# Tuning a nanobody against a PTS EIIB domain

The target, a PTS EIIB type-2 domain-containing protein from Bacillota: MKRVIVACGTGMATSSMIAEKVRKVLDDNEVEYTLSQAQLSELDMYKEADLFVTAMRVEEDYGVPMVVGTPFLVGIGEAEAAEKIIDILKN

The starting nanobody: EVQLVESGGGLVKPGGSLRLSCAASGFTSRPEDLFWFRQAPGKEREFVSAIIEGDLLDYADSVKGRFTISRDNAKNSLYLQMNSLRAEDTAVYYCVTVALEDGKFRVYWGQGTLVTVSS

Structure prediction before any mutation:
Amino acid sequence: MKRVIVACGTGMATSSMIAEKVRKVLDDNEVEYTLSQAQLSELDMYKEADLFVTAMRVEEDYGVPMVVGTPFLVGIGEAEAAEKIIDILKN
Amino acid sequence: EVQLVESGGGLVKPGGSLRLSCAASGFTSRPEDLFWFRQAPGKEREFVSAIIEGDLLDYADSVKGRFTISRDNAKNSLYLQMNSLRAEDTAVYYCVTVALEDGKFRVYWGQGTLVTVSS
């Protein structure tokens, strides 16, 4: 069971879009997961997660692999972002 | 209906400055996720800068400290101030918005404005 956190600022619409796309990627690759949405300010509470997907680049190192989810918003580079996510979670 | 029109591109010498504008019209609600992307000759489109959720700013490493993204909500406009321009900044620059319309996210791209940095 992989723990995935999708994070952005205070807006739910942006993170919900990213989360929807991430769920499809994980489902299509038959990953068993939980997915939660959080604010960027809360990431230090989730250091036990397997992956953070963030709406923007985050410089701080939480010890959790991170993928920037902007490709899922704009539709450019989605395949590459999906490959990174699967590589992280299946290795 | 929905239109994004970039302007302000042109020819400038290295070290110079340009200010790009993107005028937005036809949206039923104001987009909150706003982007600049660029495409150099022979390369894929790449991220330049963003305003996420109306106020969170992000920049590509290659432009951080030189470019400043901003918006004017009264004019429905997005801006990119580009300082200390380099030859490698030569590209077509695109304004991009992501808006939630009728429960669905829609992505809109402008036609682009050409920036050439050359001596």
């Amino acid at each position: 069971m992989k723990r995935v956190i999708v994070a952005c600022g205070t807006g739910m619409a942006t993170s919900s879009m990213i989360a929807e796309k991430v769920r499809k990627v994980l489902d299509d690759n038959e990953v068993e997961y939980t997915l939660s949405q959080a604010q960027l300010s809360e990431l230090d509470m989730y250091k036990e997660a397997d992956l953070f997907v963030t709406a923007m680049r985050v410089e701080e190192d939480y010890g959790v692999p991170m993928v920037v989810g902007t490709p899922f918003l704009v539709g450019i580079g989605e395949a590459e972002a999906a490959e990174k996510i699967i590589d992280i979670l299946k290795n | 209906e929905v239109q994004l029109v970039e302007s302000g591109g042109g020819l400038v010498k290295p070290g110079g400055s340009l200010r790009l504008s993107c005028a937005a019209s036809g949206f039923t609600s104001r987009p909150e996720d706003l982007f600049w992307f660029r495409q150099a000759p022979g390369k894929e489109r790449e991220f330049v800068s963003a305003i996420i959720e109306g106020d969170l700013l992000d920049y590509a490493d290659s432009v951080k400290g030189r470019f400043t993204i901003s918006r004017d909500n009264a004019k429905n406009s997005l801006y990119l101030q580009m300082n200390s321009l380099r030859a490698e900044d030569t590209a077509v620059y695109y304004c991009v918005t992501v808006a939630l319309e009728d429960g669905k996210f829609r992505v809109y791209w402008g036609q682009g404005t050409l920036v050439t940095v050359s001596s």

The target's site includes a glycine-rich loop (G9 to G11) beside T14, a largely hydrophobic patch from T70 to I76, and a loop carrying M56 and R57. Numbering runs sequentially along each chain.

All structures and binding effects here are computed, not measured, and may be mistaken. Each candidate is compared with the baseline, the best design so far. Swaps are always in the binder, and the partners they touch are the target's.

## E53->Q and L56->V

Q: In CDR2, E53 hydrogen-bonds to the glycine-rich loop's backbone, and L56 rests against M56. What if one loses its charge and the other shrinks?

A: Predicted binding is reduced. No reliable pose emerges, so the cause stays unclear.

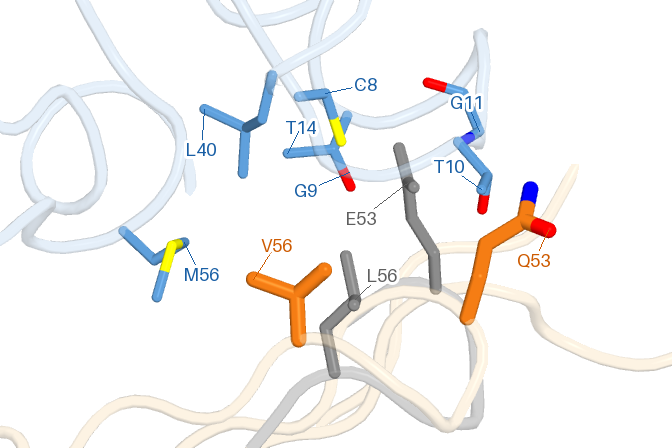
E53->Q and L56->V, with old side chains gray, new ones orange and target residues, including G9 and M56, blue. Throughout, dashed lines are the polar contacts of just the one model drawn; the description keeps to bonds found in a majority of the models.

## F35->R, L56->V and Y59->V

Q: F35 lies against T70 and V74, L56 meets M56, and Y59's backbone bonds to R57. How do these replacements fare?

A: Predicted binding is about unchanged. R35 hydrogen-bonds to A55 and T70, V56 adds L40, and V59 keeps the backbone bond. E53 loses C8 and G9, perhaps offsetting the gains.

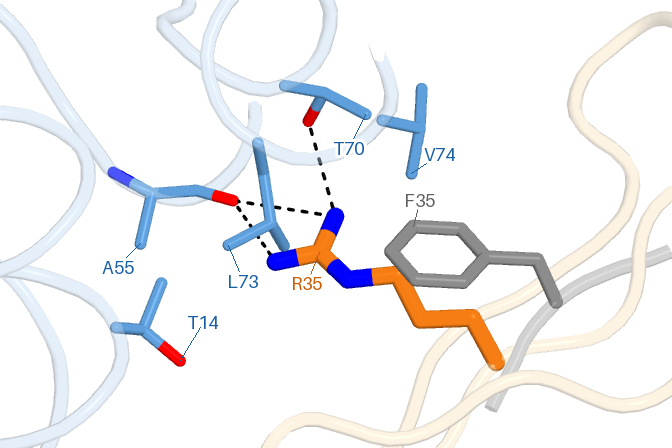
F35->R near target A55, T70, L73 and V74.

## D33->N and E101->L

Q: D33 in CDR1 hydrogen-bonds to T14, while E101 in CDR3 has no steady partner. Does removing both charges matter?

A: Computed binding stays about level. N33 keeps the bond, which apparently needs no charge.

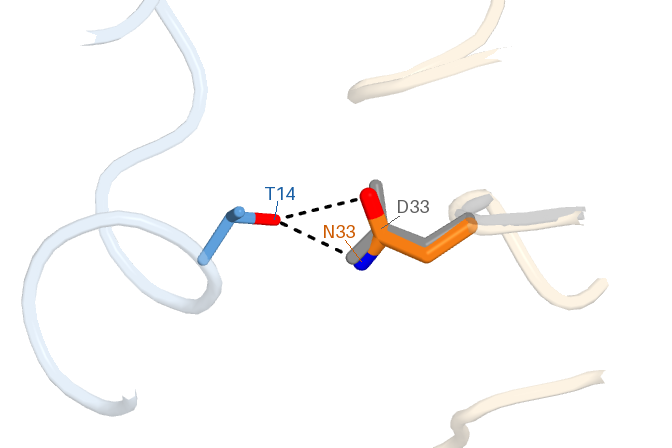
D33->N beside target T14.

## F35->T and V98->I

Q: F35 covers T70 and V74, and V98 grazes L73 and V74. What comes of shrinking one and enlarging the other?

A: This candidate is predicted to bind far worse, and its pose is uncertain. Threonine may leave a gap, or isoleucine may crowd the patch.

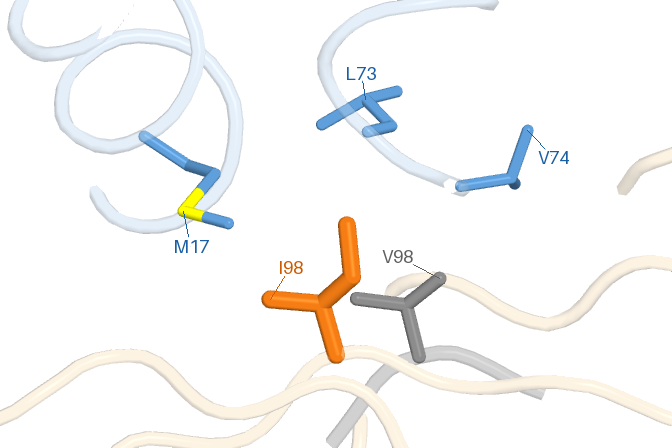
V98->I near target M17, L73 and V74.

## E53->Q, Y59->Q and V107->T

Q: E53 holds the glycine-rich loop, Y59's backbone bonds to R57, and V107 touches V74. What do neutral polar replacements do?

A: Predicted binding hardly moves. Q53 loses the loop's hydrogen bonds and Q59 keeps its backbone bond. T107 adds a bond to L73's backbone, possibly compensating.

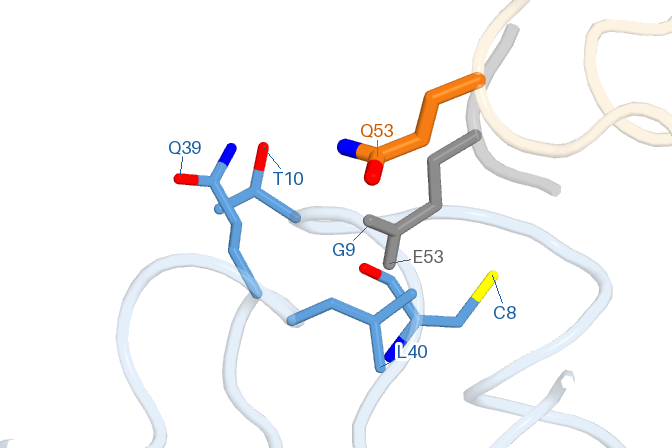
E53->Q near target C8, G9 and T10, with the old binder laid onto the new pose.

## D33->N and L57->F

Q: D33 bonds to T14, and L57 only brushes M56. How do an amide and an aromatic ring compare?

A: Computed binding goes up, making this the baseline. N33 still bonds to T14, F57 remains peripheral, and binder V98 settles against V74. The earlier D33->N candidate gains that contact too, so the contacts do not explain the difference.

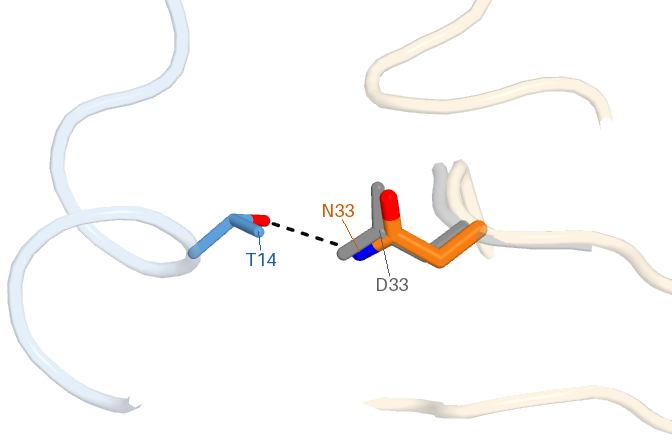
D33->N next to target T14.

## I52->F and L56->F

Q: I52 scarcely reaches A55, and L56 leans on M56. What happens with phenylalanine at both?

A: The model finds little difference. F52 contacts A55, M56 and L73, and F56 adds G9 and L40. Binder E53 trades bonds to G9 and T10 for bonds to T14, which may cancel the extra packing.

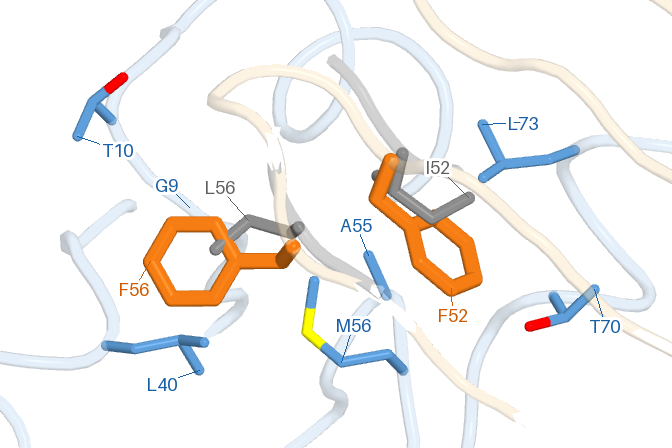
I52->F and L56->F among target L40, A55, M56 and L73.

## E53->D and F105->R

Q: E53 bonds to the glycine-rich loop, and F105 sits against A13 and M17. What follows from a shorter acid and an arginine?

A: Predicted binding is improved, and both swaps join the baseline. D53 bonds to T14 and G9's backbone. R105 lies along M17 and L73 and bonds to L73's backbone, despite the target's positive K21 nearby. Arginine's long stem and polar tip may suit this spot, though neither swap is tested alone.

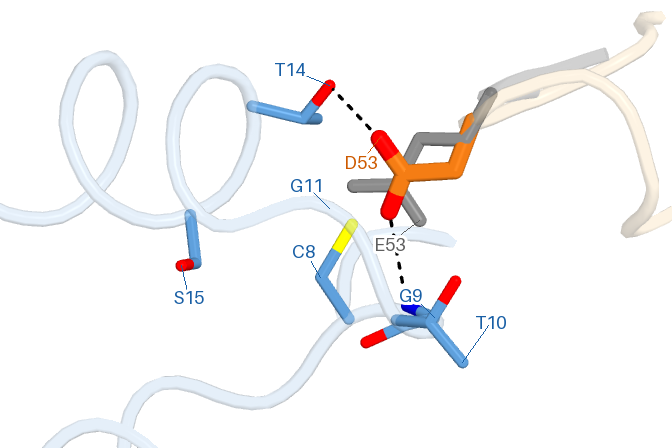
E53->D near target G9, T10, G11 and T14.

## R30->L, D53->E and R105->K

Q: R30 has no steady partner, D53 bonds to G9 and T14, and R105 spans M17 and L73. What do these swaps change?

A: Very little, by the model. E53 bonds along the loop again, and K105 bonds to the F72 and L73 backbones, suggesting that lysine can stand in for arginine.

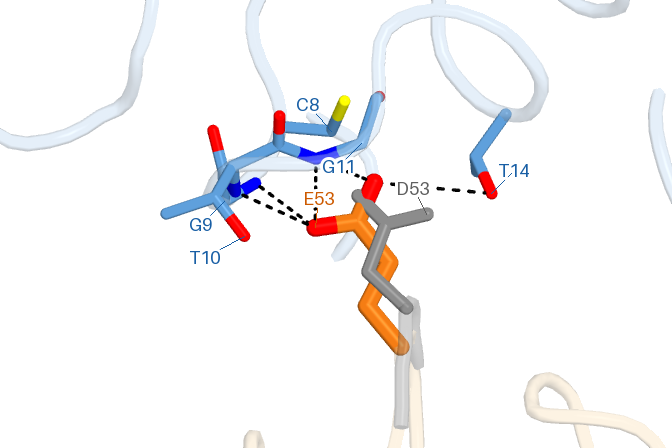
D53->E beside target C8 to G11 and T14.

## D53->E, R105->Q and V107->T

Q: D53 meets G9 and T14, R105 meets M17 and L73, and V107 touches V74. How does this combination fare?

A: Computed binding goes down, although all three new residues make hydrogen bonds. Q105 loses the packing against L73. Comparison with the lysine candidate hints that this packing or the positive charge matters, but T107 could contribute.

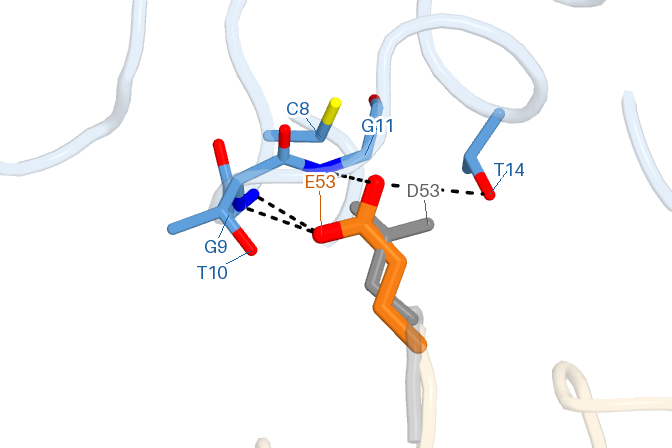
D53->E with target G9, T10, G11 and T14.

## D58->P and R105->M

Q: D58 touches M56 and bonds to R57's backbone, while R105 bonds to L73's. What if both become nonpolar?

A: The candidate is far less likely to bind, by the model, and has no dependable pose. Neither side chain can be expected to keep those bonds, and proline may distort CDR2.

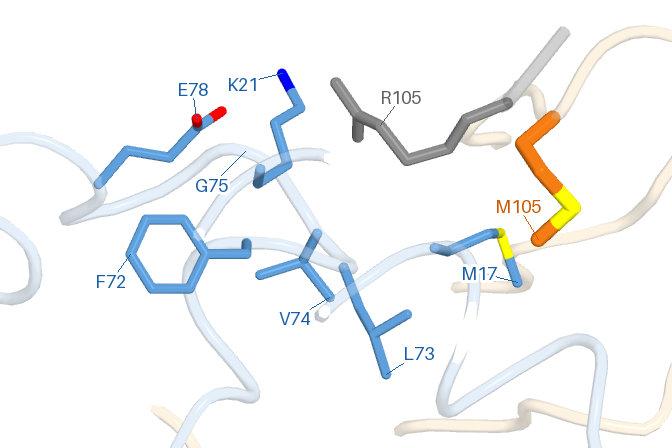
R105->M laid onto the earlier design's pose, near target M17, K21, L73 and E78.

## N33->H, D53->E and F57->T

Q: N33 and D53 both bond to T14, D53 also holds G9, and F57 skims M56. What results from changing all three?

A: The design is predicted to bind worse. H33 keeps the T14 bond, E53 shifts to T10 and G11, and T57 stays marginal. The contacts single out no cause.

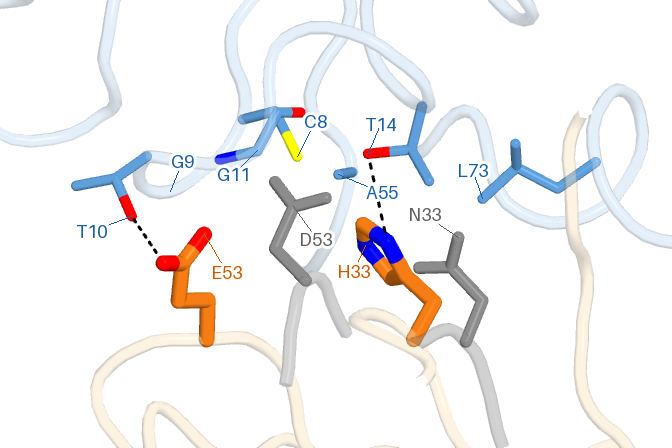
N33->H and D53->E near target T10, G11 and T14.

## D53->H and V107->F

Q: D53 sits against G9 and T14, and V107 against V74. How do rings fare here?

A: Predicted binding drops sharply, leaving no trustworthy pose. Either ring may be too bulky, and histidine lacks the negative charge that backbone NH groups tend to favor.

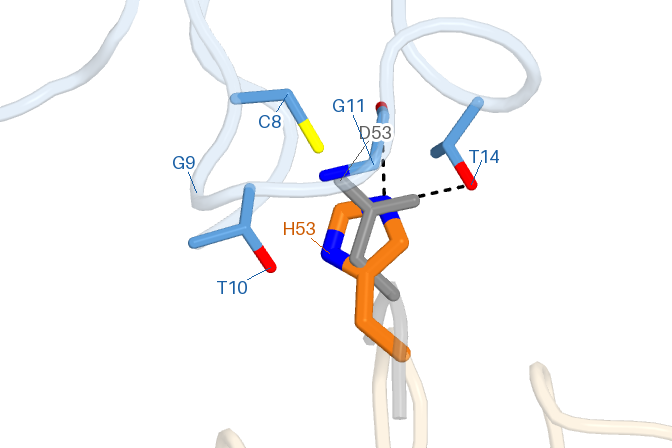
D53->H beside target C8 to G11 and T14.

## D53->G, L56->S and D58->E

Q: D53 bonds to G9 and T14, L56 touches M56, and D58 holds M56 and R57. What if two shrink and the third lengthens?

A: Binding becomes less likely, by the model. S56 and E58 keep their partners, but G53 makes only glancing contact, so its lost bonds are a plausible cause. Binder K64 also loses a salt bridge to target E59.

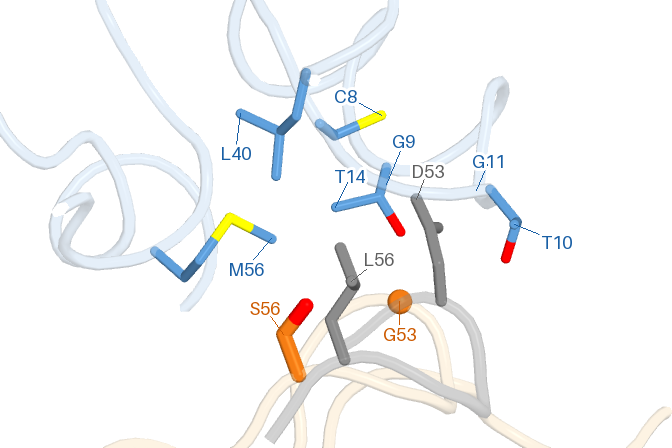
D53->G and L56->S near target G9, T14 and M56.

## R30->L, N33->L and A99->D

Q: R30 and A99 lack steady partners, while N33 bonds to T14. What do two leucines and an aspartate bring?

A: This candidate is predicted to bind better and becomes the baseline. L33 leaves T14 for L73, while L30 and D99 have no steady contact. Binder D53's backbone partner shifts to G11, and R105's to F72. Added hydrophobic packing may help, but no swap is isolated.

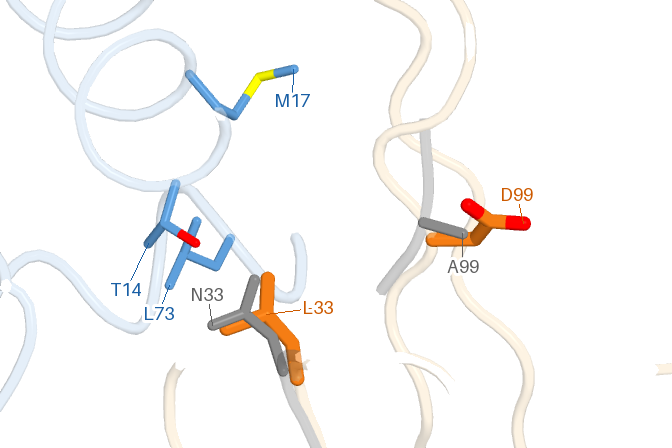
N33->L and A99->D with target T14, M17 and L73.

## D102->G and K104->G

Q: D102 has no steady partner, and K104 just grazes M17. Do glycines here alter anything?

A: Predicted binding is essentially unchanged, and the baseline stands. Neither glycine gains a contact, suggesting that these positions contribute little.

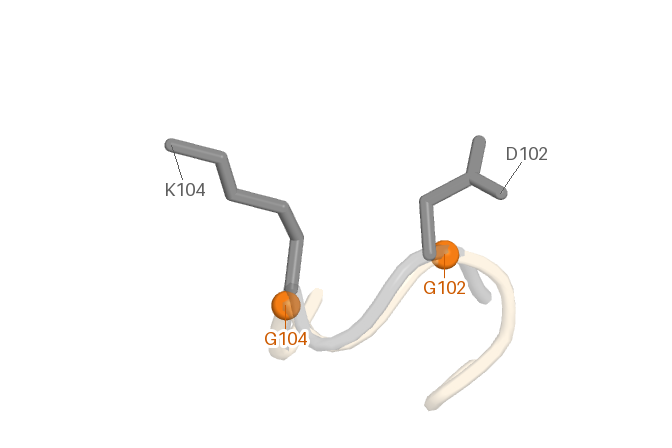
D102->G and K104->G, with no target residue close enough to draw.

## The resulting design

The best design overall: EVQLVESGGGLVKPGGSLRLSCAASGFTSLPELLFWFRQAPGKEREFVSAIIDGDLFDYADSVKGRFTISRDNAKNSLYLQMNSLRAEDTAVYYCVTVDLEDGKRRVYWGQGTLVTVSS

It carries R30->L, D33->L, E53->D, L57->F, A99->D and F105->R. It is predicted to bind far better than the start, with moderate confidence in the modelled interface.

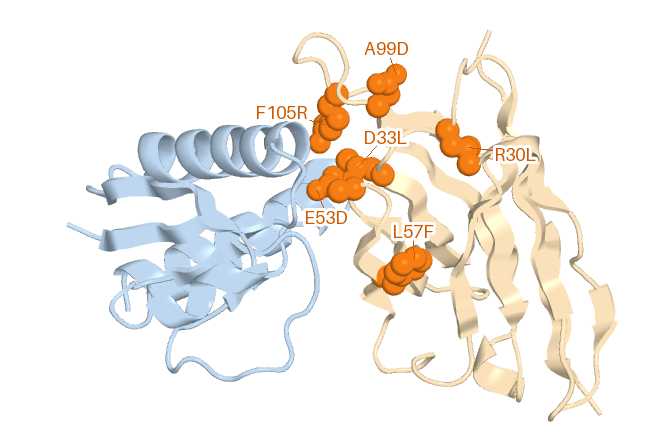
The whole complex, with the target pale blue, the binder pale orange and side chains that differ from the start as orange spheres.

## What this target wants

The predictions favor hydrophobic cover for the target's T70 to I76 patch, supplied by binder L33, F35, F37, V98, V107 and W109. In CDR2, they favor an acid at 53 for the glycine-rich loop and T14, a hydrophobic residue at 56 against M56, and a hydrogen-bond acceptor at 58 for R57's backbone. At 105 they lean toward a long, positive side chain: the final arginine lies against M17 and L73 and forms a salt bridge with target E78.

The combinations most strongly disfavored in the predictions are F35->T with V98->I, D58->P with R105->M, and D53->H with V107->F. Because the swaps come in groups, the preference at any single position remains an inference.